# Substitutions in a minibinder against an L,D-TPase catalytic domain-containing protein

The target was a bacterial L,D-TPase catalytic domain-containing protein.

Target sequence: MADRVVVRKSERQLLLMRGDQVLRTFSVALGLSPTGHKRQEGDFRTPEGNYRLSGRNPNSDFFLAIQVDYPRPGDERRASAEGVPPGGLIMIHGQPNRPSRPLEYYQKRDWTNGCIAVSNADMVDIWLMTPDNTPIQILP

Starting binder sequence: MKYTDEEFVKAYKNPKKSKKFASKFAKKDKEFFEYTLWYLFVLKRKLSKEEFDKLFAEFFEIYNNN

Modelled complex:
Amino acid sequence: MADRVVVRKSERQLLLMRGDQVLRTFSVALGLSPTGHKRQEGDFRTPEGNYRLSGRNPNSDFFLAIQVDYPRPGDERRASAEGVPPGGLIMIHGQPNRPSRPLEYYQKRDWTNGCIAVSNADMVDIWLMTPDNTPIQILP
Amino acid sequence: MKYTDEEFVKAYKNPKKSKKFASKFAKKDKEFFEYTLWYLFVLKRKLSKEEFDKLFAEFFEIYNNN
């Protein structure tokens, strides 16, 4: 079981960690605007910072999904000060259940609205190896 | 666990003929679903990529149609 998740956005990697040991490394797809922290709903950015895995949906349109708890209070305060909604429903999830593209498309590029996508087989590993409320650090 | 590895292997080898298997997905039996995921997790490490990809595609068709 992992005790934390690390996402390295620039490298398109998700790491399952236990202490200093890397248990697994996966390739990810990010939001269509992959650089920078998410600032508002609809900006297609993937959040950066320290979050927790907060919920599970085994019947997602993208196979299995695990919720990241964006926005946190700091995100909400920043968005409110800027007069915009912060967005939400940031997930780690698989690929579309009914893909409109070849599977290679979803494996080789960013395609999400800000979620963190993996292959469906990799999502099974993530689902099984991450306890509820596992910390997740999302790095540039 | 309610199910043995042998029971899951038989179900996955012929999922269209296994009414018990399809019924468990249709009822969203949480224990059966979680055991199925563990089975895939184990076989991913034991099978060749080609064998696993075929197995996963069969599982996913059942998942996606229920």

All structures and effects on binding described here were computed, and none has been tested by experiment.

Variant 1. F33M replaced Phe33 in helix 3 of the binder, whose ring rested against target Pro58 and Leu64. The predicted effect was neutral, and the starting design remained the running best. Met33 reached only Pro58, and other contacts shifted, including the loss of a hydrogen bond from binder Glu34 to target Trp127. An aromatic ring appeared to be dispensable here.

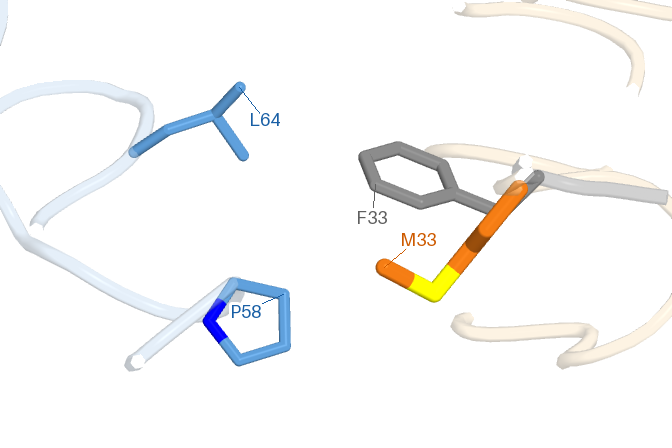
F33M beside target Pro58 and Leu64, with the old side chain in gray, the new one in orange and target residues in blue. The close-ups each come from a single predicted structure, whose polar contacts are dashed; some don't hold up in repeat predictions, and the text doesn't count them.

Variant 2. Y63V shortened Tyr63 in binder helix 4, which hydrogen-bonded to the backbone of target Pro58 and Phe63 and also lay against Phe63. The substitution was computed to be unfavorable and was dropped. Val63 made no stable contact, and binder Phe59 also lost touch with target Phe63. Valine probably lacked the reach to replace the ring, and it has no hydroxyl to offer.

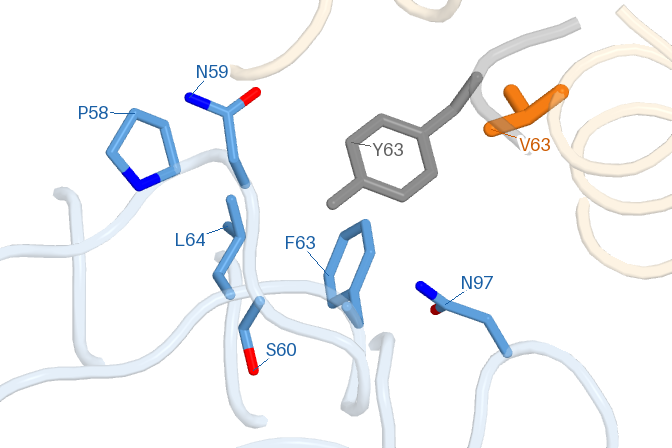
Y63V with target Pro58, Asn59, Ser60, Phe63, Leu64 and Asn97.

Variant 3. Y63S put serine in place of the same tyrosine, the partner of target Pro58 and Phe63. This variant was expected to be a much weaker binder than the running best and was not kept. It could not be placed reliably on the target. A hydroxyl alone seemed insufficient without the ring that holds it out toward the target backbone.

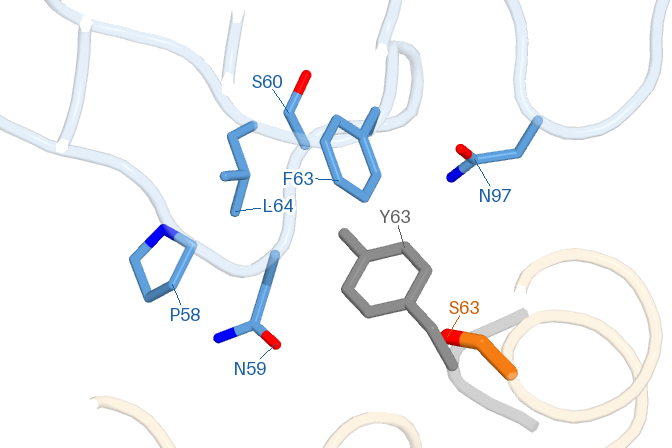
Y63S near target Pro58, Asn59, Ser60, Phe63, Leu64 and Asn97.

Variant 4. A22L enlarged Ala22 in binder helix 2, which had no consistent contact with the target. It was predicted to stabilize the complex and became the running best. Leu22 did not engage the target either, so the contacts did not explain the gain. Better packing within the binder was one possibility.

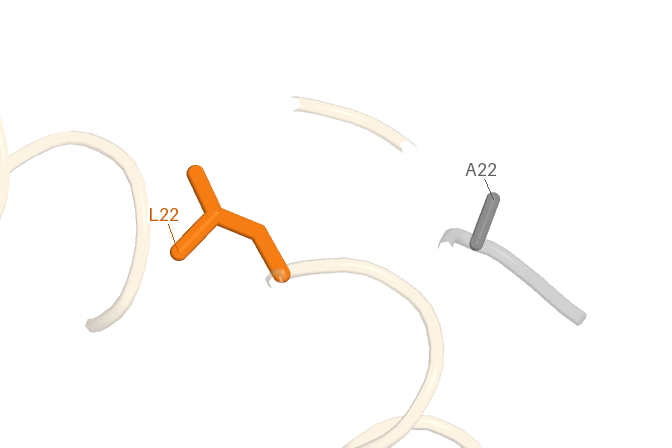
A22L, with the old binder superposed on the new pose and no target residue close enough to draw.

Variant 5. F60D introduced an acid at Phe60 in binder helix 4, which sat against target Phe63 and Asn97. The predicted effect was strongly negative, and phenylalanine stayed. No dependable binding mode emerged. A likely cause was the exchange of a large nonpolar surface for a short carboxylate, which is costly to bury beside an aromatic ring.

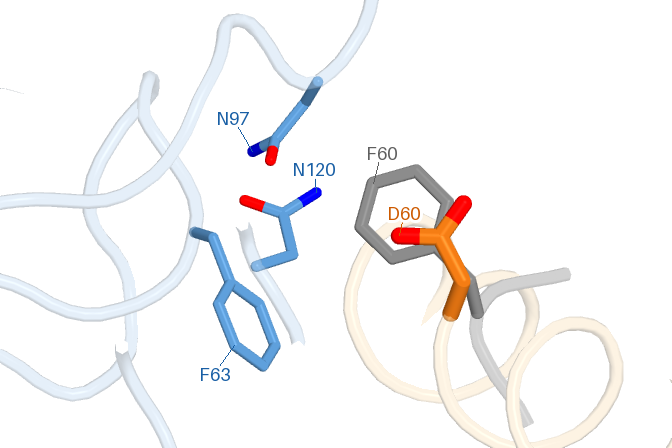
F60D laid onto the earlier design's pose, with target Phe63, Asn97 and Asn120.

Variant 6. F56Y added a hydroxyl to Phe56 in binder helix 4, which nestled among target Phe63, Asn120, Ala121 and Val124. It was predicted to destabilize the complex greatly and was rejected. Tyr56 hydrogen-bonded to Asn120 but touched none of the other three residues, and binder Phe60 lost its contact with target Phe63. The hydroxyl probably displaced the ring from a snug, mostly nonpolar site, a loss that the new bond did not repay.

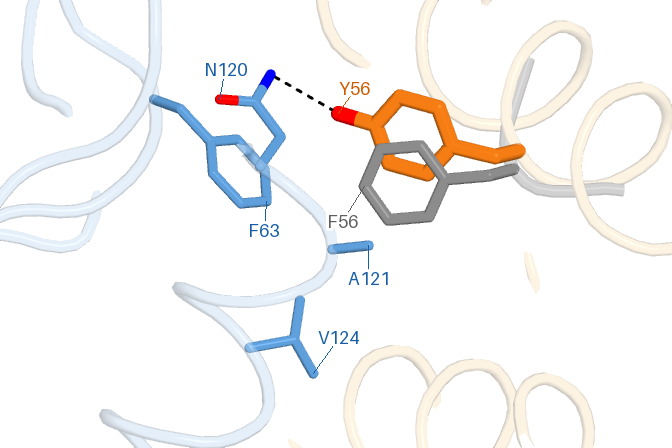
F56Y among target Phe63, Asn120, Ala121 and Val124.

Variant 7. R45Y/Y63I/N64T changed three binder residues. Arg45 formed a salt bridge with target Asp125 while lying near the like charge of target Arg24. Tyr63 held target Pro58 and Phe63, and Asn64 touched target Asn97 and hydrogen-bonded to its backbone. The combination was computed to be highly unfavorable and was discarded. Its position on the target was uncertain. Losing Tyr63 was a plausible cause given variants 2 and 3, but the three effects could not be separated.

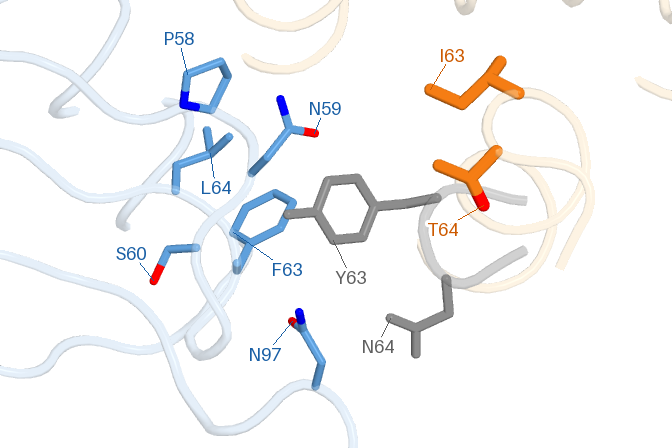
Y63I/N64T laid onto the earlier design's pose, with target Pro58, Asn59, Ser60, Phe63, Leu64 and Asn97.

Variant 8. F32D placed a charge at Phe32 in binder helix 3, a residue with no lasting target contact. The variant was expected to be a stronger binder, so the running best now carried A22L/F32D. Asp32 also stayed clear of the target, leaving no direct interaction to account for the result. Aspartate may have suited the binder's own surface or charge balance better.

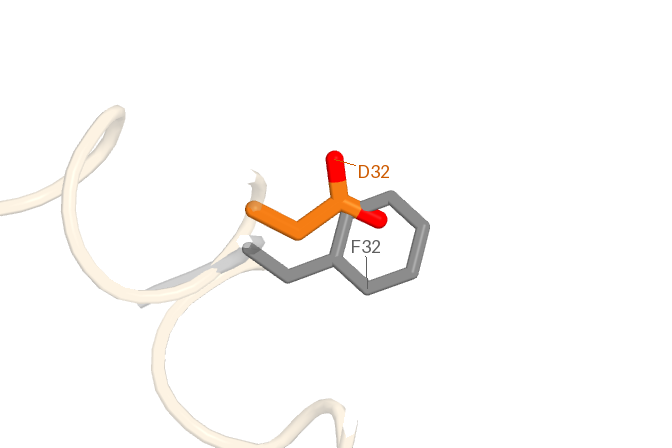
F32D, with no target residue near enough to be shown.

Variant 9. Y63V was tried in the A22L/F32D background, where binder Tyr63 still bonded to the backbone of target Pro58 and Phe63. Its predicted effect was strongly negative, and the tyrosine was retained. Val63 again found no steady partner, while binder Phe56 lost contact with target Phe63 and binder Asn64 lost a backbone hydrogen bond to target Arg98. The tyrosine seemed to help seat the rest of helix 4.

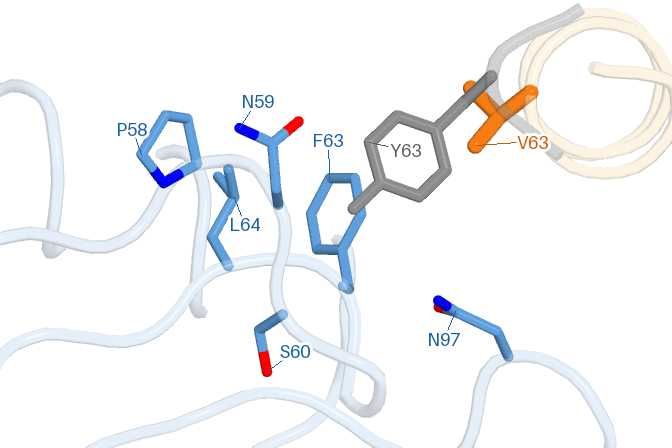
Y63V alongside target Pro58, Asn59, Ser60, Phe63, Leu64 and Asn97.

Variant 10. R45E reversed the charge of Arg45 in binder helix 3, which paired with target Asp125 close to target Arg24. Predicted binding was essentially unchanged, and the running best stood. Glu45 had no persistent contact with the target. The arginine's attraction to Asp125 and repulsion from Arg24 may have roughly cancelled, leaving little to lose.

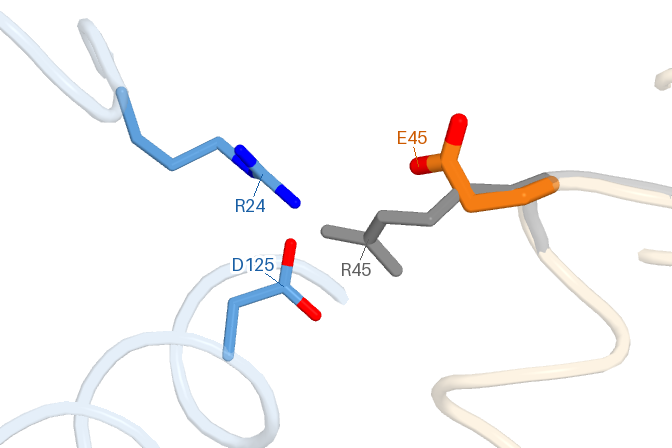
R45E with target Arg24 and Asp125.

Variant 11. E34M removed the charge of Glu34 in binder helix 3, which only grazed target Trp127 in the running best. The substitution was computed to be very unfavorable and was not adopted. The model gave no trustworthy arrangement of the two proteins. So slight a contact did not explain so large a loss, although the glutamate may have mattered to the binder's own structure or charge.

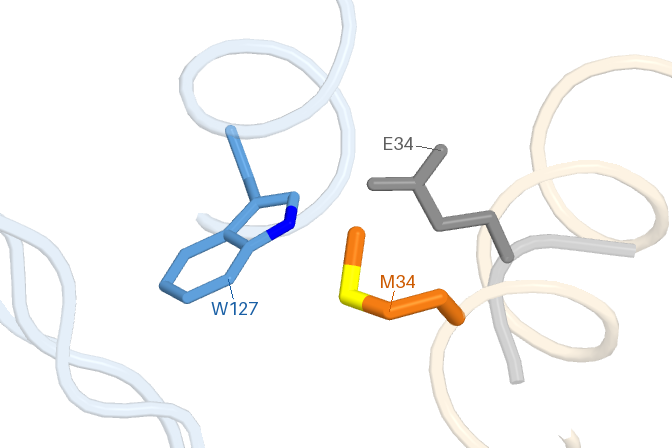
E34M next to target Trp127.

Variant 12. R45K kept the positive charge at binder position 45, where arginine bridged to target Asp125 near target Arg24. It was predicted neither to stabilize nor to destabilize the complex and was not carried forward. Lys45 made no stable target contact, and binder Lys44 now lay near Arg24. Together with variant 10, this suggested that the salt bridge from position 45 gave little net benefit.

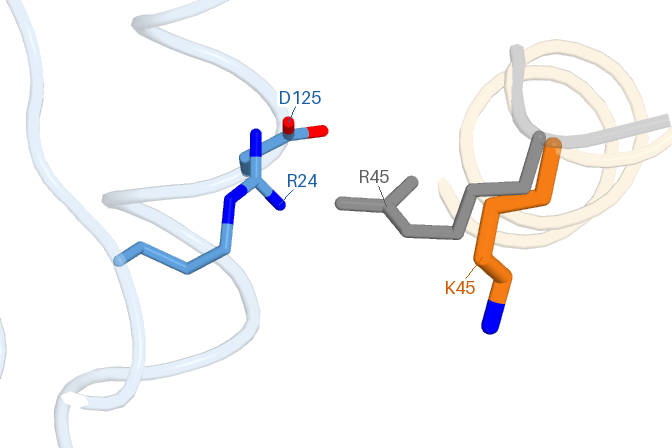
R45K beside target Arg24 and Asp125.

Variant 13. F33M/Y35I/F60M replaced three aromatic residues of the binder. Phe33 now leaned on target Pro58 and Trp127, Tyr35 had no regular target contact, and Phe60 met target Phe63 and Asn97. The predicted effect was positive, and all three substitutions entered the running best. Met33 kept Pro58, Ile35 stayed out of the interface, and Met60 lay against target Phe63 and Asn120. Binder Asn64 lost its hydrogen bonds to target Asn97 and Arg98. Unlike aspartate, methionine plausibly preserved the nonpolar packing at position 60, but no single substitution could be credited with the gain.

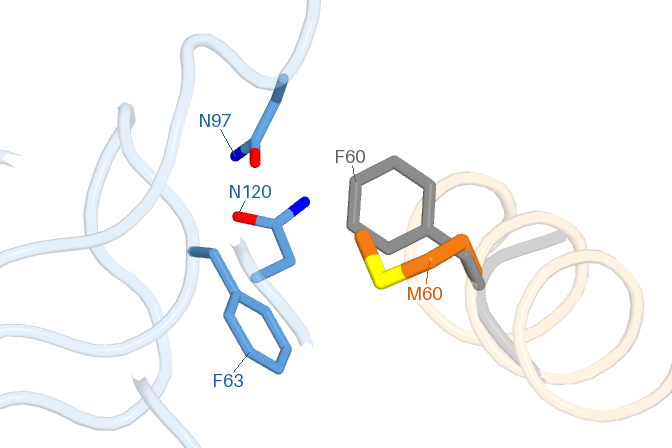
F60M with target Phe63, Asn97 and Asn120.

Variant 14. M33I put a branched side chain in place of binder Met33, which touched target Pro58. The variant was expected to bind about as well as the running best, so methionine stayed. Ile33 kept that contact, and binder Phe25 also reached Pro58. Position 33 appeared to accept nonpolar side chains of quite different shapes.

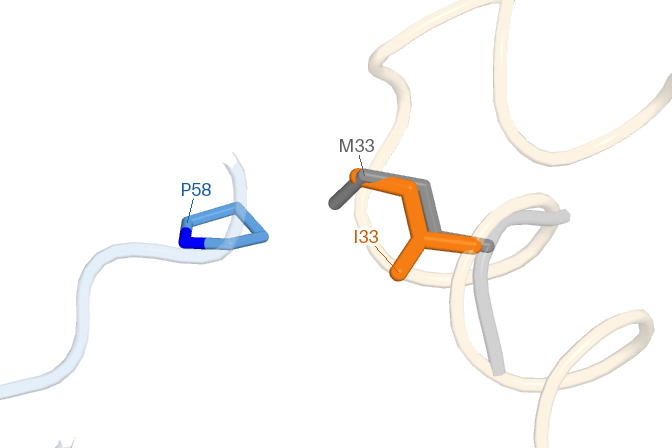
M33I beside target Pro58.

Variant 15. F41K introduced a positive charge at Phe41 in binder helix 3, which covered target Asp125, Leu128 and Met129. It was computed to be neutral and was not kept. Lys41 still lay along Leu128 and Met129 and formed a salt bridge with Asp125, but both it and binder Lys44 were close to target Arg24. Its hydrocarbon stem probably stood in for the ring, with the added attraction offset by repulsion.

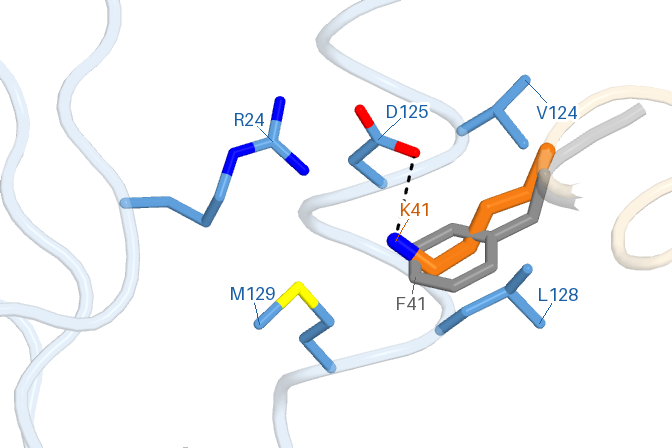
F41K with target Arg24, Val124, Asp125, Leu128 and Met129.

Variant 16. F59I replaced Phe59 in binder helix 4, which pressed against target Phe63. The substitution was predicted to destabilize the complex severely and was set aside. Ile59 made no steady target contact, and binder Phe25 shifted from target Leu64 to Phe63. The shorter, branched side chain apparently could not span the gap that the ring had filled.

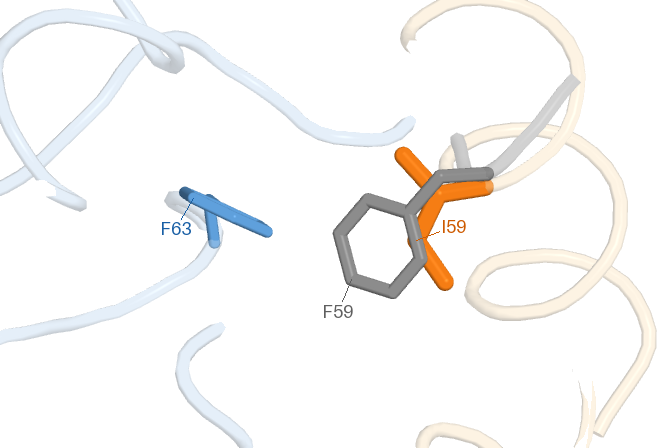
F59I near target Phe63.

Variant 17. F41L/F52I/F56Y altered three binder phenylalanines. Phe41 contacted target Asp125, Leu128 and Met129, Phe52 just brushed target Ala121, and Phe56 sat among target Phe63, Asn120, Ala121 and Val124. The variant was expected to be a far weaker binder, and the running best was unchanged. No reliable complex was obtained. F56Y alone had been very unfavorable and might have been sufficient, though the other two substitutions were never tested separately.

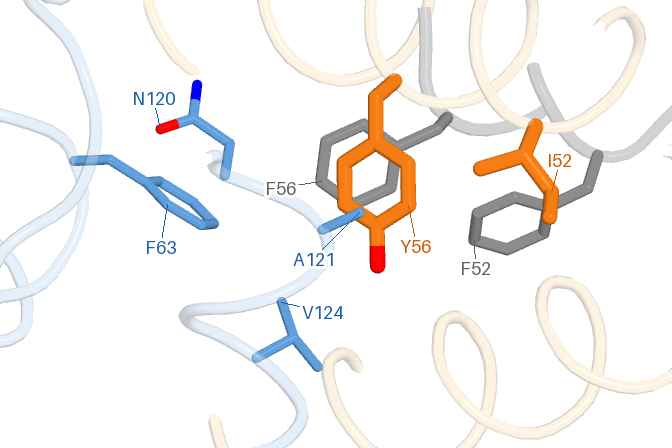
F52I/F56Y with target Phe63, Asn120, Ala121 and Val124.

The best design overall was variant 13, which carried A22L/F32D/F33M/Y35I/F60M. It was expected to be a much stronger binder than the starting design, and its interface was modeled with confidence.

Final binder sequence: MKYTDEEFVKAYKNPKKSKKFLSKFAKKDKEDMEITLWYLFVLKRKLSKEEFDKLFAEFMEIYNNN

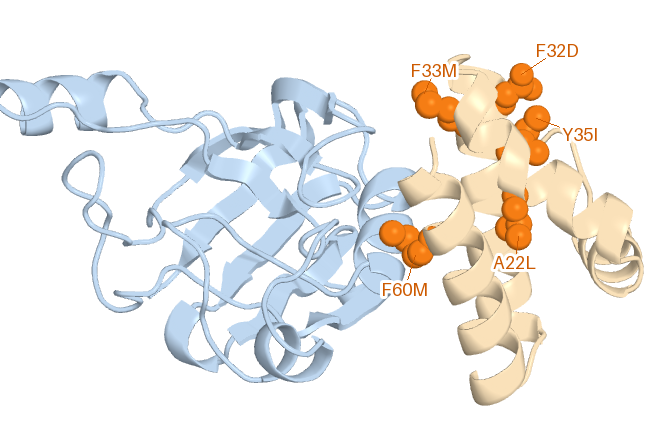
The whole final complex, with the target in pale blue, the binder in pale orange and side chains that differ from the start as orange spheres.

The predictions favored a binder that gathers large side chains from helix 4 around target Phe63. These were phenylalanines at binder positions 56 and 59, a nonpolar residue such as methionine or phenylalanine at 60, and tyrosine at 63, which combined packing with hydrogen bonds to the target backbone. The substitutions to avoid on this face were tyrosine at 56, isoleucine at 59, aspartate at 60 and small residues at 63.

On binder helix 3, Leu37, Trp38 and Phe41 together covered target Leu64, Val124, Trp127, Leu128 and Met129, while binder Lys44 formed salt bridges with target Asp122 and Asp125. Positions 37, 38 and 44 were never varied, so the case for two nonpolar residues and a positive charge there rested on modeled contacts alone. Position 33 accepted phenylalanine, methionine or isoleucine, position 41 tolerated a long lysine, and position 45 took either charge. The predictions also favored keeping Glu34 over methionine and, away from the target, using leucine at 22 and aspartate at 32, although the interface contacts did not explain these preferences.